# Designing a nanobody against a DUF4351 protein

A tyrosine on a helix was the lone aromatic residue of the binding site. It shared that surface with a short loop and a second helical stretch, where a proline and several alanines lay alongside a glutamate and an arginine. The target was a DUF4351 domain-containing protein from Thiohalocapsa marina, and the binder was a nanobody of 123 residues.

Target sequence: MTGFVARFTEQGRQQGETHLVLRQLNRRLGSVPDAYRQRIESLLVEQIETLGEDLLDFTGPADLEAWLARH

Starting nanobody: QVQLVESGGGLAKPGGSLRLSCVATGTLSSISKMGWYRQAPGKDRELVAEILFLGWIKYADSVKGRFTISRDDAKNAVYLQMSDLKSEDTAVYYCNIHTYYRSGSDFIDNTYWGQGTRVTVSS

This is the structural model for those sequences.
């Protein structure tokens, strides 16, 4: 019971964080192409959280490209 | 050693077309961003178009709808199809390529520039 609930809650949190990051990227950079969206959806939760912090400094798509190459 | 070979420049009439090509040769790491910049006499170099590794494209507002950038990763090449040319497109056009190299935890970003190819648009 406890392990199942923890896994379910963690999946929901990760999906919510990923959707928020994608919405913020769309706002800052314009519509994120499908290939980049899929790459972001495959990130680990720690990477998604780091991207969420780092995207605050993005000024263009090239910043996301460089970020993905580093991570 | 990396070399960029640009071609396709020359003279054109207003409304005409030119196709620029840039091929990177030598020992290359993974190519990330490829693009075209231009510099008219007495002006700063400005971005014309760039294309990112997964196909995200950006154009300068002044060329949007008239120019098309593309890349061929098998040939390490980037192209600029220029249509509906205008006198204000007259400039030296430069190819620009970024590469990334990862060694363990190190991340190395290299930038390469071509020598430029002149485009002249005049009646």
């Amino acid at each position: 019971m406890t392990g199942f609930v923890a896994r379910f809650t963690e999946q929901g949190r990760q999906q919510g964080e990923t959707h928020l990051v994608l919405r913020q990227l769309n706002r800052r950079l314009g519509s994120v192409p499908d290939a980049y969206r899929q790459r972001i959806e495959s990130l680990l939760v720690e990477q998604i959280e780091t991207l969420g912090e780092d995207l605050l400094d993005f000024t263009g798509p090239a910043d996301l490209e460089a970020w993905l190459a580093r991570h | 050693q990396v070399q960029l070979v640009e071609s396709g420049g020359g003279l054109a009439k207003p409304g005409g077309s030119l196709r620029l090509s840039c091929v990177a040769t030598g020992t290359l790491s993974s190519i990330s961003k490829m693009g075209w910049y231009r510099q008219a006499p007495g002006k700063d170099r400005e971005l014309v178009a760039e294309i990112l590794f997964l196909g995200w494209i950006k154009y300068a507002d002044s060329v949007k709808g008239r120019f098309t950038i593309s890349r061929d990763d098998a040939k390490n090449a980037v192209y600029l199809q220029m249509s509906d040319l205008k006198s204000e497109d007259t400039a030296v056009y430069y190819c620009n390529i970024h590469t990334y190299y990862r060694s363990g935890s190190d991340f190395i970003d290299n930038t390469y520039w071509g020598q430029g190819t002149r485009v002249t648009v005049s009646s």

Every structure and outcome here was computed by a prediction model, and none was measured. Residues are numbered sequentially along each chain, not by an antibody scheme.

The starting model used two of the nanobody's binding loops. In CDR2, Leu54 and Trp56 lay against that target tyrosine, Tyr36, while Leu52 and Phe53 met target Glu65. In CDR3, Tyr100, Arg102 and Phe107 covered target Ala66, Ala69 and Arg70. A script chose the substitutions, each made on the running best.

Trial 1. The predicted outcome of Arg102Tyr, in CDR3, was a loss of binding. The arginine had rested against target Arg70 and hydrogen-bonded to its backbone. With tyrosine in this design, the model found no reliable pose, so there were no new contacts to explain the loss. The starting design remained the running best.

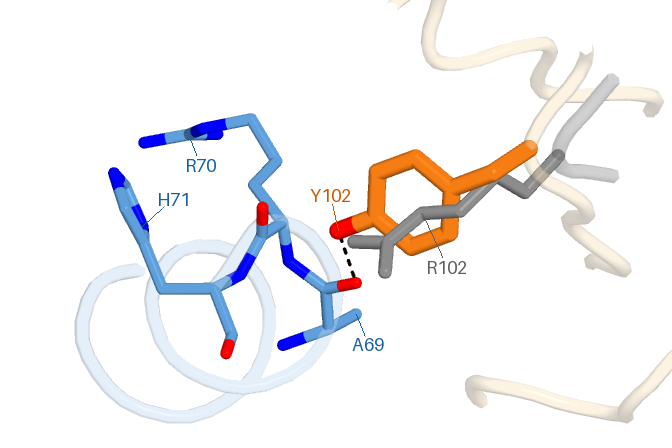
Arg102Tyr near target Ala69, Arg70 and His71, with the old side chain in gray, the new one in orange and target residues in blue. Here and below, any dashes link polar atoms that lie close in one sampled model; the text goes by what most predictions agree on, which may be fewer bonds.

Trial 2. Phe53Pro, in CDR2, was predicted to make binding stronger. The phenylalanine had offered a backbone hydrogen bond to target Glu65, whereas proline nestled against that residue. Proline restricts the backbone, so it may have steadied the loop in a useful shape. The substitution was kept.

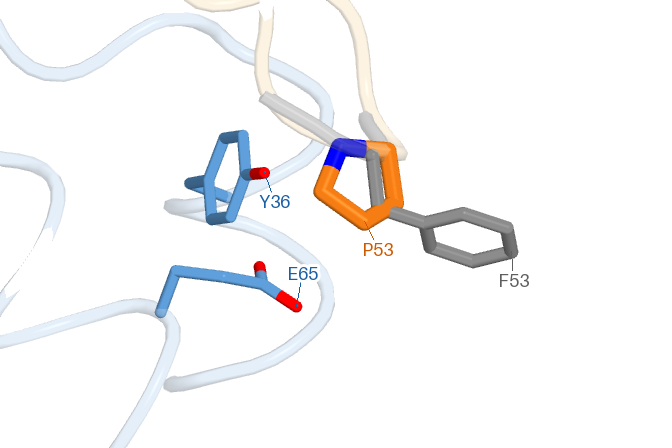
Phe53Pro beside target Tyr36 and Glu65.

Trial 3. Swapping in Lys58Thr, in CDR2, left the nanobody a stronger predicted binder. The lysine had made no lasting contact, while threonine grazed target Pro61. Elsewhere, binder Lys33 came to rest on target Ala62. The shorter side chain may have let the nanobody settle differently, and it was carried forward.

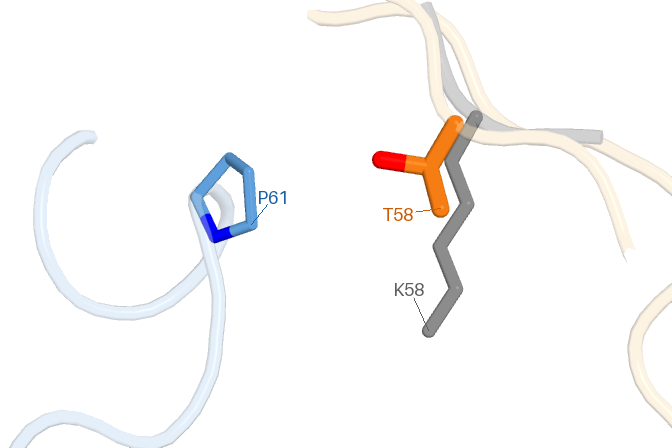
Lys58Thr beside target Pro61.

Trial 4. The computed outcome of Leu52Arg, in CDR2, was a large loss of binding. Leucine had sat among target Tyr36, Pro61, Ala62 and Glu65, and the arginine variant could not be placed with confidence. Despite the nearby glutamate, this largely nonpolar spot probably suited a long, charged side chain poorly. Leucine stayed.

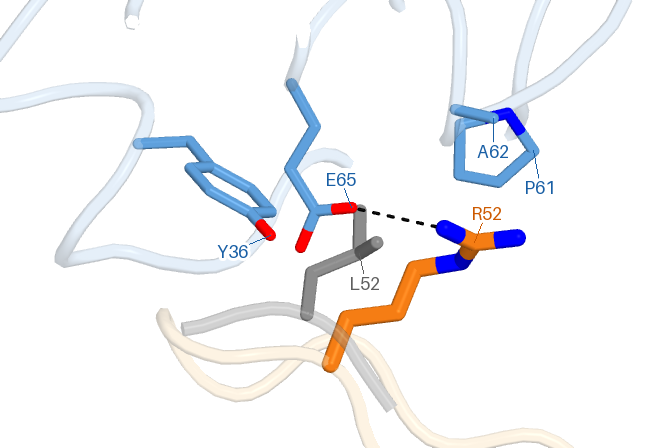
Leu52Arg among target Tyr36, Pro61, Ala62 and Glu65.

Trial 5. In the model, Pro53Asp made binding much weaker. Where proline had leaned on target Glu65, aspartate put one negative charge near another, a likely source of repulsion. Binder Lys33 also lost its contact with target Ala62, as did binder Leu52 with target Tyr36. Proline was retained.

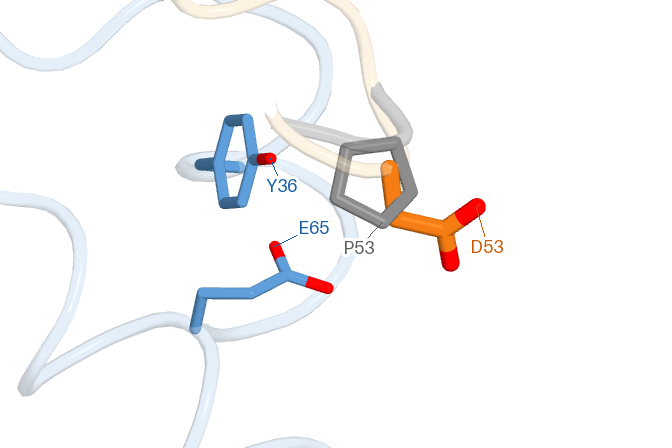
Pro53Asp beside target Tyr36 and Glu65.

Trial 6. Swapping in Leu52Tyr left a far weaker predicted binder. Tyrosine still met target Pro61, Ala62 and Glu65 but lacked leucine's contact with Tyr36, and binder Lys33 came away from target Ala62. The larger ring may have fitted the space badly. The running best was unchanged.

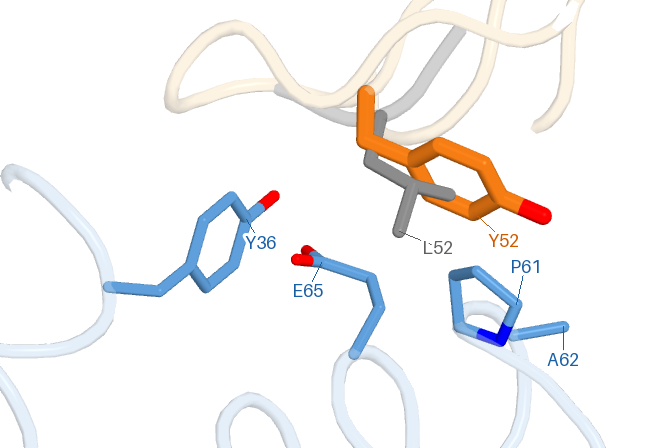
Leu52Tyr among target Tyr36, Pro61, Ala62 and Glu65.

Trial 7. Leu52Gly brought a large loss of predicted binding. Glycine removed the side chain that had bridged target Tyr36 and the helix carrying Pro61, Ala62 and Glu65, and no dependable pose emerged. An empty space or a looser loop could have been responsible. Leucine again stayed.

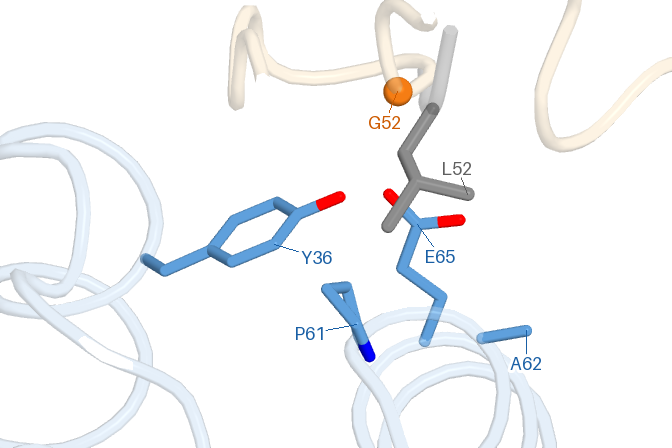
Leu52Gly among target Tyr36, Pro61, Ala62 and Glu65.

Trial 8. Lys33Thr, in CDR1, was predicted to strengthen binding. Lysine had lain against target Ala62, while threonine only brushed target Glu65, so the contacts did not explain the gain. A compact side chain may simply have been easier to accommodate. Thr33 joined the running best.

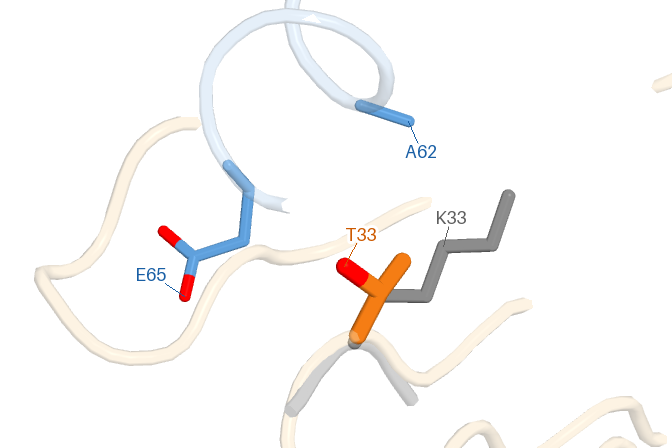
Lys33Thr near target Ala62 and Glu65.

Trial 9. Swapping in Ser103Arg, in CDR3, left a binder predicted to be about equally good. Neither serine nor arginine engaged the target consistently, which probably explained why the added size and charge mattered so little. The substitution was not kept.

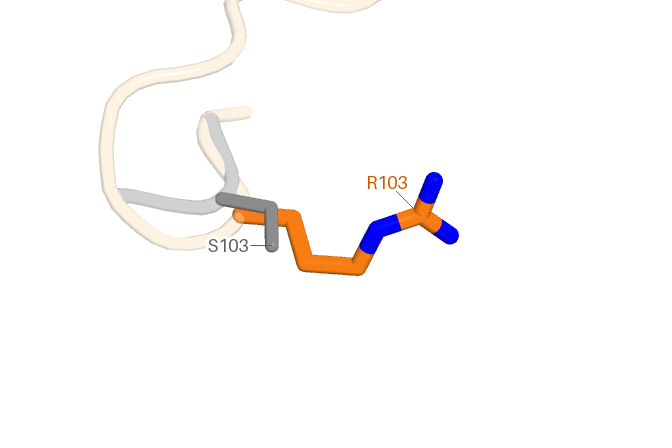
Ser103Arg, with no target residue close enough to be drawn.

Trial 10. The outcome of Arg102Tyr, now tried on the Lys33Thr/Phe53Pro/Lys58Thr design, was a gain in predicted binding. Here the arginine had only hydrogen-bonded to the backbone of target Arg70. Tyrosine made such a bond too and also lay against Arg70, plausibly because a flat ring suits arginine's long side chain. The same substitution had lost in trial 1, so its value apparently depended on the intervening changes, though no trial showed which. Tyr102 was carried forward.

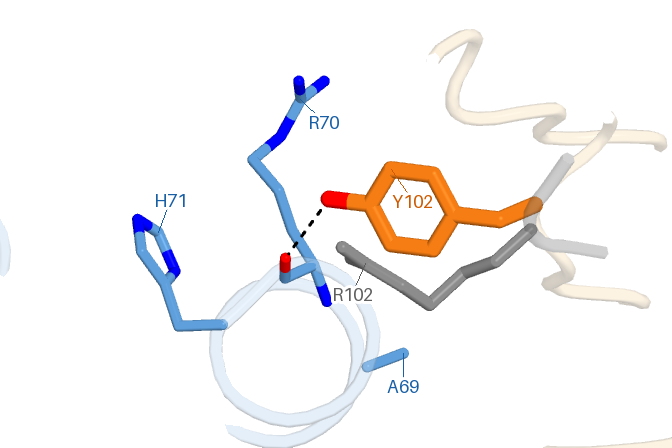
Arg102Tyr near target Ala69, Arg70 and His71.

Trial 11. On this prediction, Leu54Trp, in CDR2, made binding much weaker. Leucine had fitted against target Ala35 and Tyr36, with a backbone hydrogen bond to Tyr36. The tryptophan variant had no convincing pose, perhaps because its double ring was too bulky for so close an approach. It was discarded.

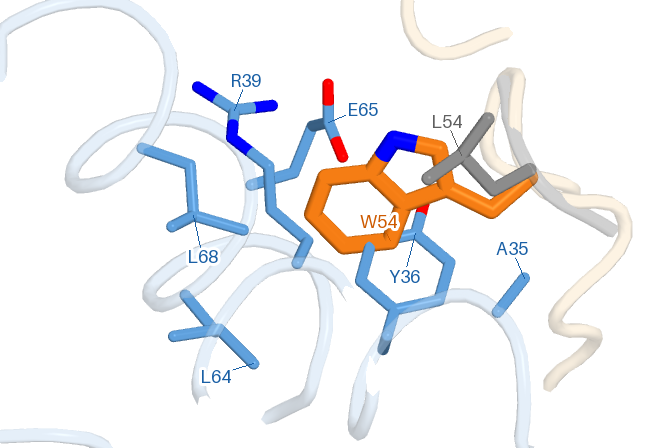
Leu54Trp laid onto the earlier design's pose, near target residues including Ala35, Tyr36 and Arg39.

Trial 12. Swapping in Phe107Ser, in CDR3, left a far weaker binder in the model. The ring had covered target Ala69 and Arg70, whereas serine hydrogen-bonded to Arg70. Binder Tyr102 gained contact with target Ala69, and binder Ser32 lost a hydrogen bond to target Glu65. The new contacts apparently could not replace the ring's broad nonpolar surface, and phenylalanine stayed.

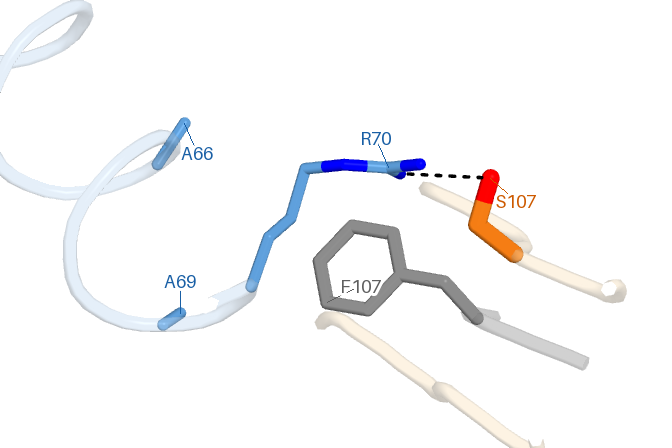
Phe107Ser beside target Ala66, Ala69 and Arg70.

Trial 13. The predicted outcome of Trp56Met, in CDR2, was a large loss of binding. Tryptophan had spanned a hydrophobic patch of target Leu29, Val32, Pro33, Tyr36 and Pro61. With methionine, the model settled on no clear pose. A thin, flexible chain probably could not cover the same area, even though it was nonpolar. Tryptophan was retained.

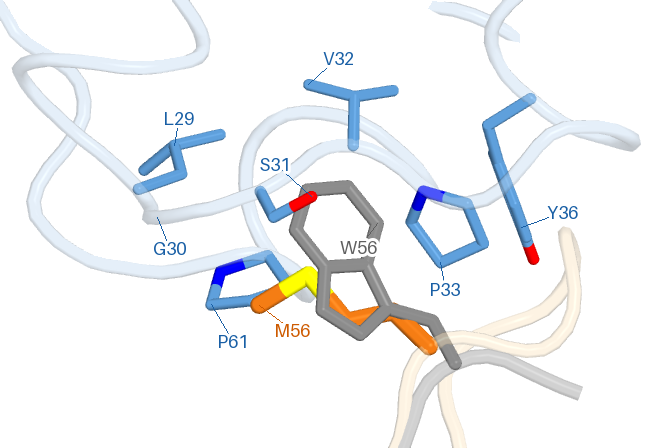
Trp56Met laid onto the earlier design's pose, near target residues including Leu29, Val32, Pro33, Tyr36 and Pro61.

Trial 14. Phe107Leu was predicted to make binding much weaker. Phenylalanine had pressed against target Ala69 and Arg70, but leucine merely skimmed Ala66 and Arg70. Together with the serine result, this suggested that the position needed the ring's reach and flat face. The running best stood.

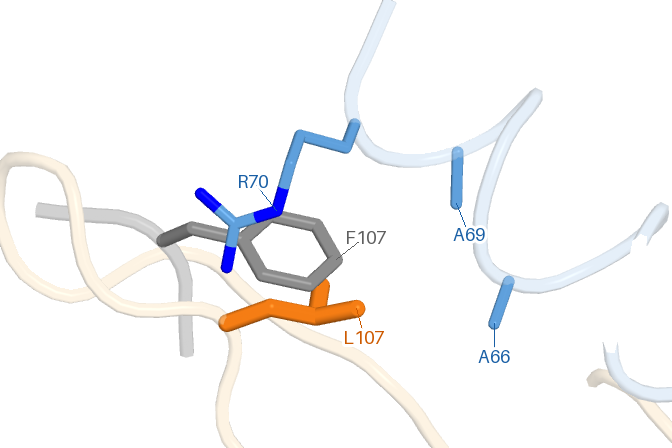
Phe107Leu beside target Ala66, Ala69 and Arg70.

Trial 15. Swapping in Leu52Ile left a far weaker predicted binder. Isoleucine touched the same target residues as leucine, but the backbone hydrogen bond to target Tyr36 moved from binder Leu54 to Pro53, and binder Trp56 gained contact with target Leu64. Branching nearer the backbone may have shifted the loop, although the contacts did not account for so large a drop. Leucine was kept.

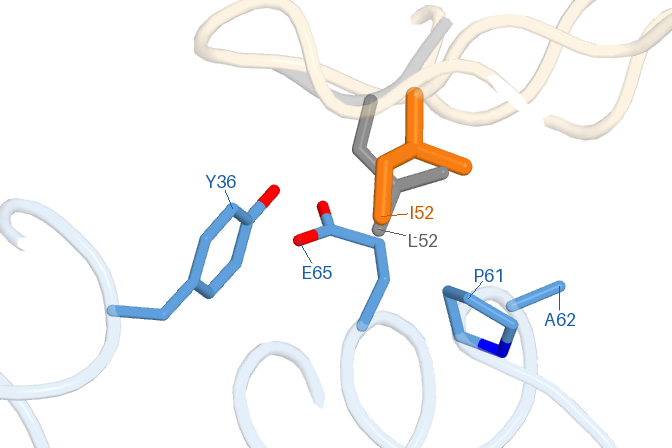
Leu52Ile among target Tyr36, Pro61, Ala62 and Glu65.

Trial 16. The computed outcome of Pro53Tyr was a loss of binding. Tyrosine exchanged proline's packing against target Glu65 for backbone hydrogen bonds to Tyr36 and Glu65, while binder Ser32 lost its bond to that glutamate. Proline had now outperformed phenylalanine, aspartate and tyrosine, suggesting that loop shape mattered more here than backbone bonding. It remained in place.

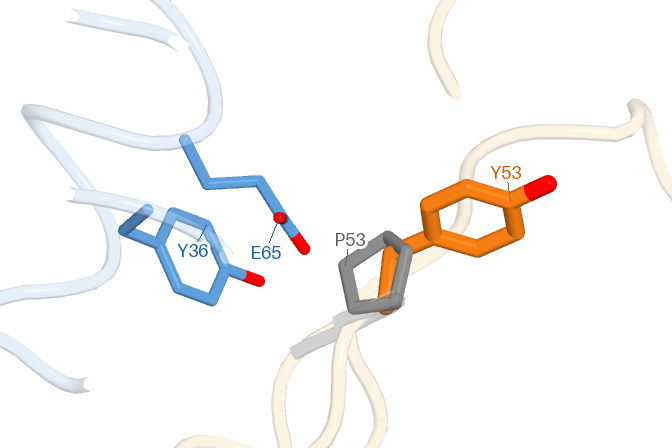
Pro53Tyr beside target Tyr36 and Glu65.

Trial 17. In the model, Ser32Thr, in CDR1, made binding weaker. Serine had hydrogen-bonded to target Glu65, while threonine held no stable contact. Both carry a hydroxyl, so the extra methyl group may have turned it away from the glutamate. Serine stayed.

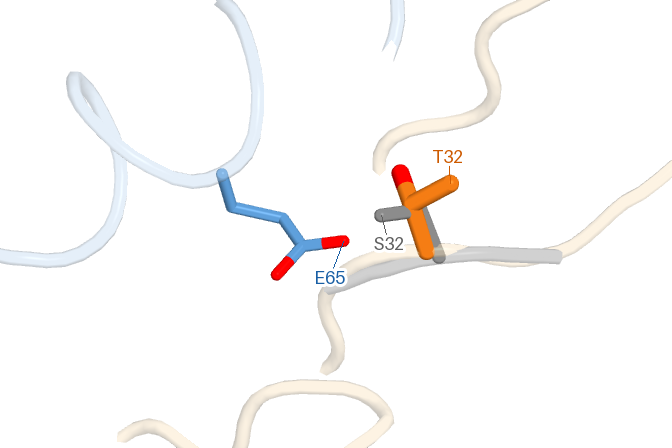
Ser32Thr near target Glu65.

The best design overall was Lys33Thr/Phe53Pro/Lys58Thr/Arg102Tyr. It was predicted to bind far better than the starting nanobody, and its interface was modelled with confidence.

Final nanobody: QVQLVESGGGLAKPGGSLRLSCVATGTLSSISTMGWYRQAPGKDRELVAEILPLGWITYADSVKGRFTISRDDAKNAVYLQMSDLKSEDTAVYYCNIHTYYYSGSDFIDNTYWGQGTRVTVSS

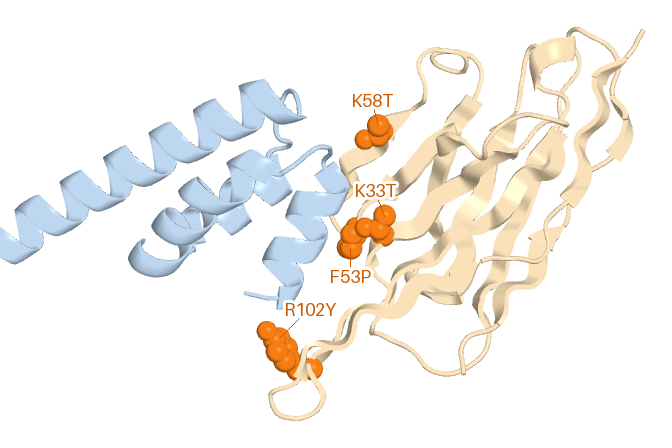
The whole final complex, with the target in pale blue, the binder in pale orange and the side chains that differ from the start as orange spheres.

## What this target wants from a binder

The predictions favored a closely fitted, nonpolar CDR2 around target Tyr36. That meant leucine at binder positions 52 and 54, and tryptophan at 56 across the neighboring hydrophobic patch. Proline did best at binder position 53, and serine at 32 supplied a hydrogen bond to target Glu65. At the lightly contacting binder positions 33 and 58, threonine was preferred to lysine.

In CDR3, the predictions favored aromatic rings against the end of the target helix around Ala69 and Arg70. These were phenylalanine at binder position 107 and, with the other retained substitutions present, tyrosine at 102. Binder Tyr100 lay on target Glu65, Ala66 and Ala69, but its importance was never tested.

The predictions argued against a negative charge at binder position 53, extra bulk at 52 or 54, an emptied position 52, and smaller side chains in place of the rings at 56 and 107. Even the conservative Leu52Ile and Ser32Thr lowered predicted binding, so similar chemistry was no guarantee of a similar fit.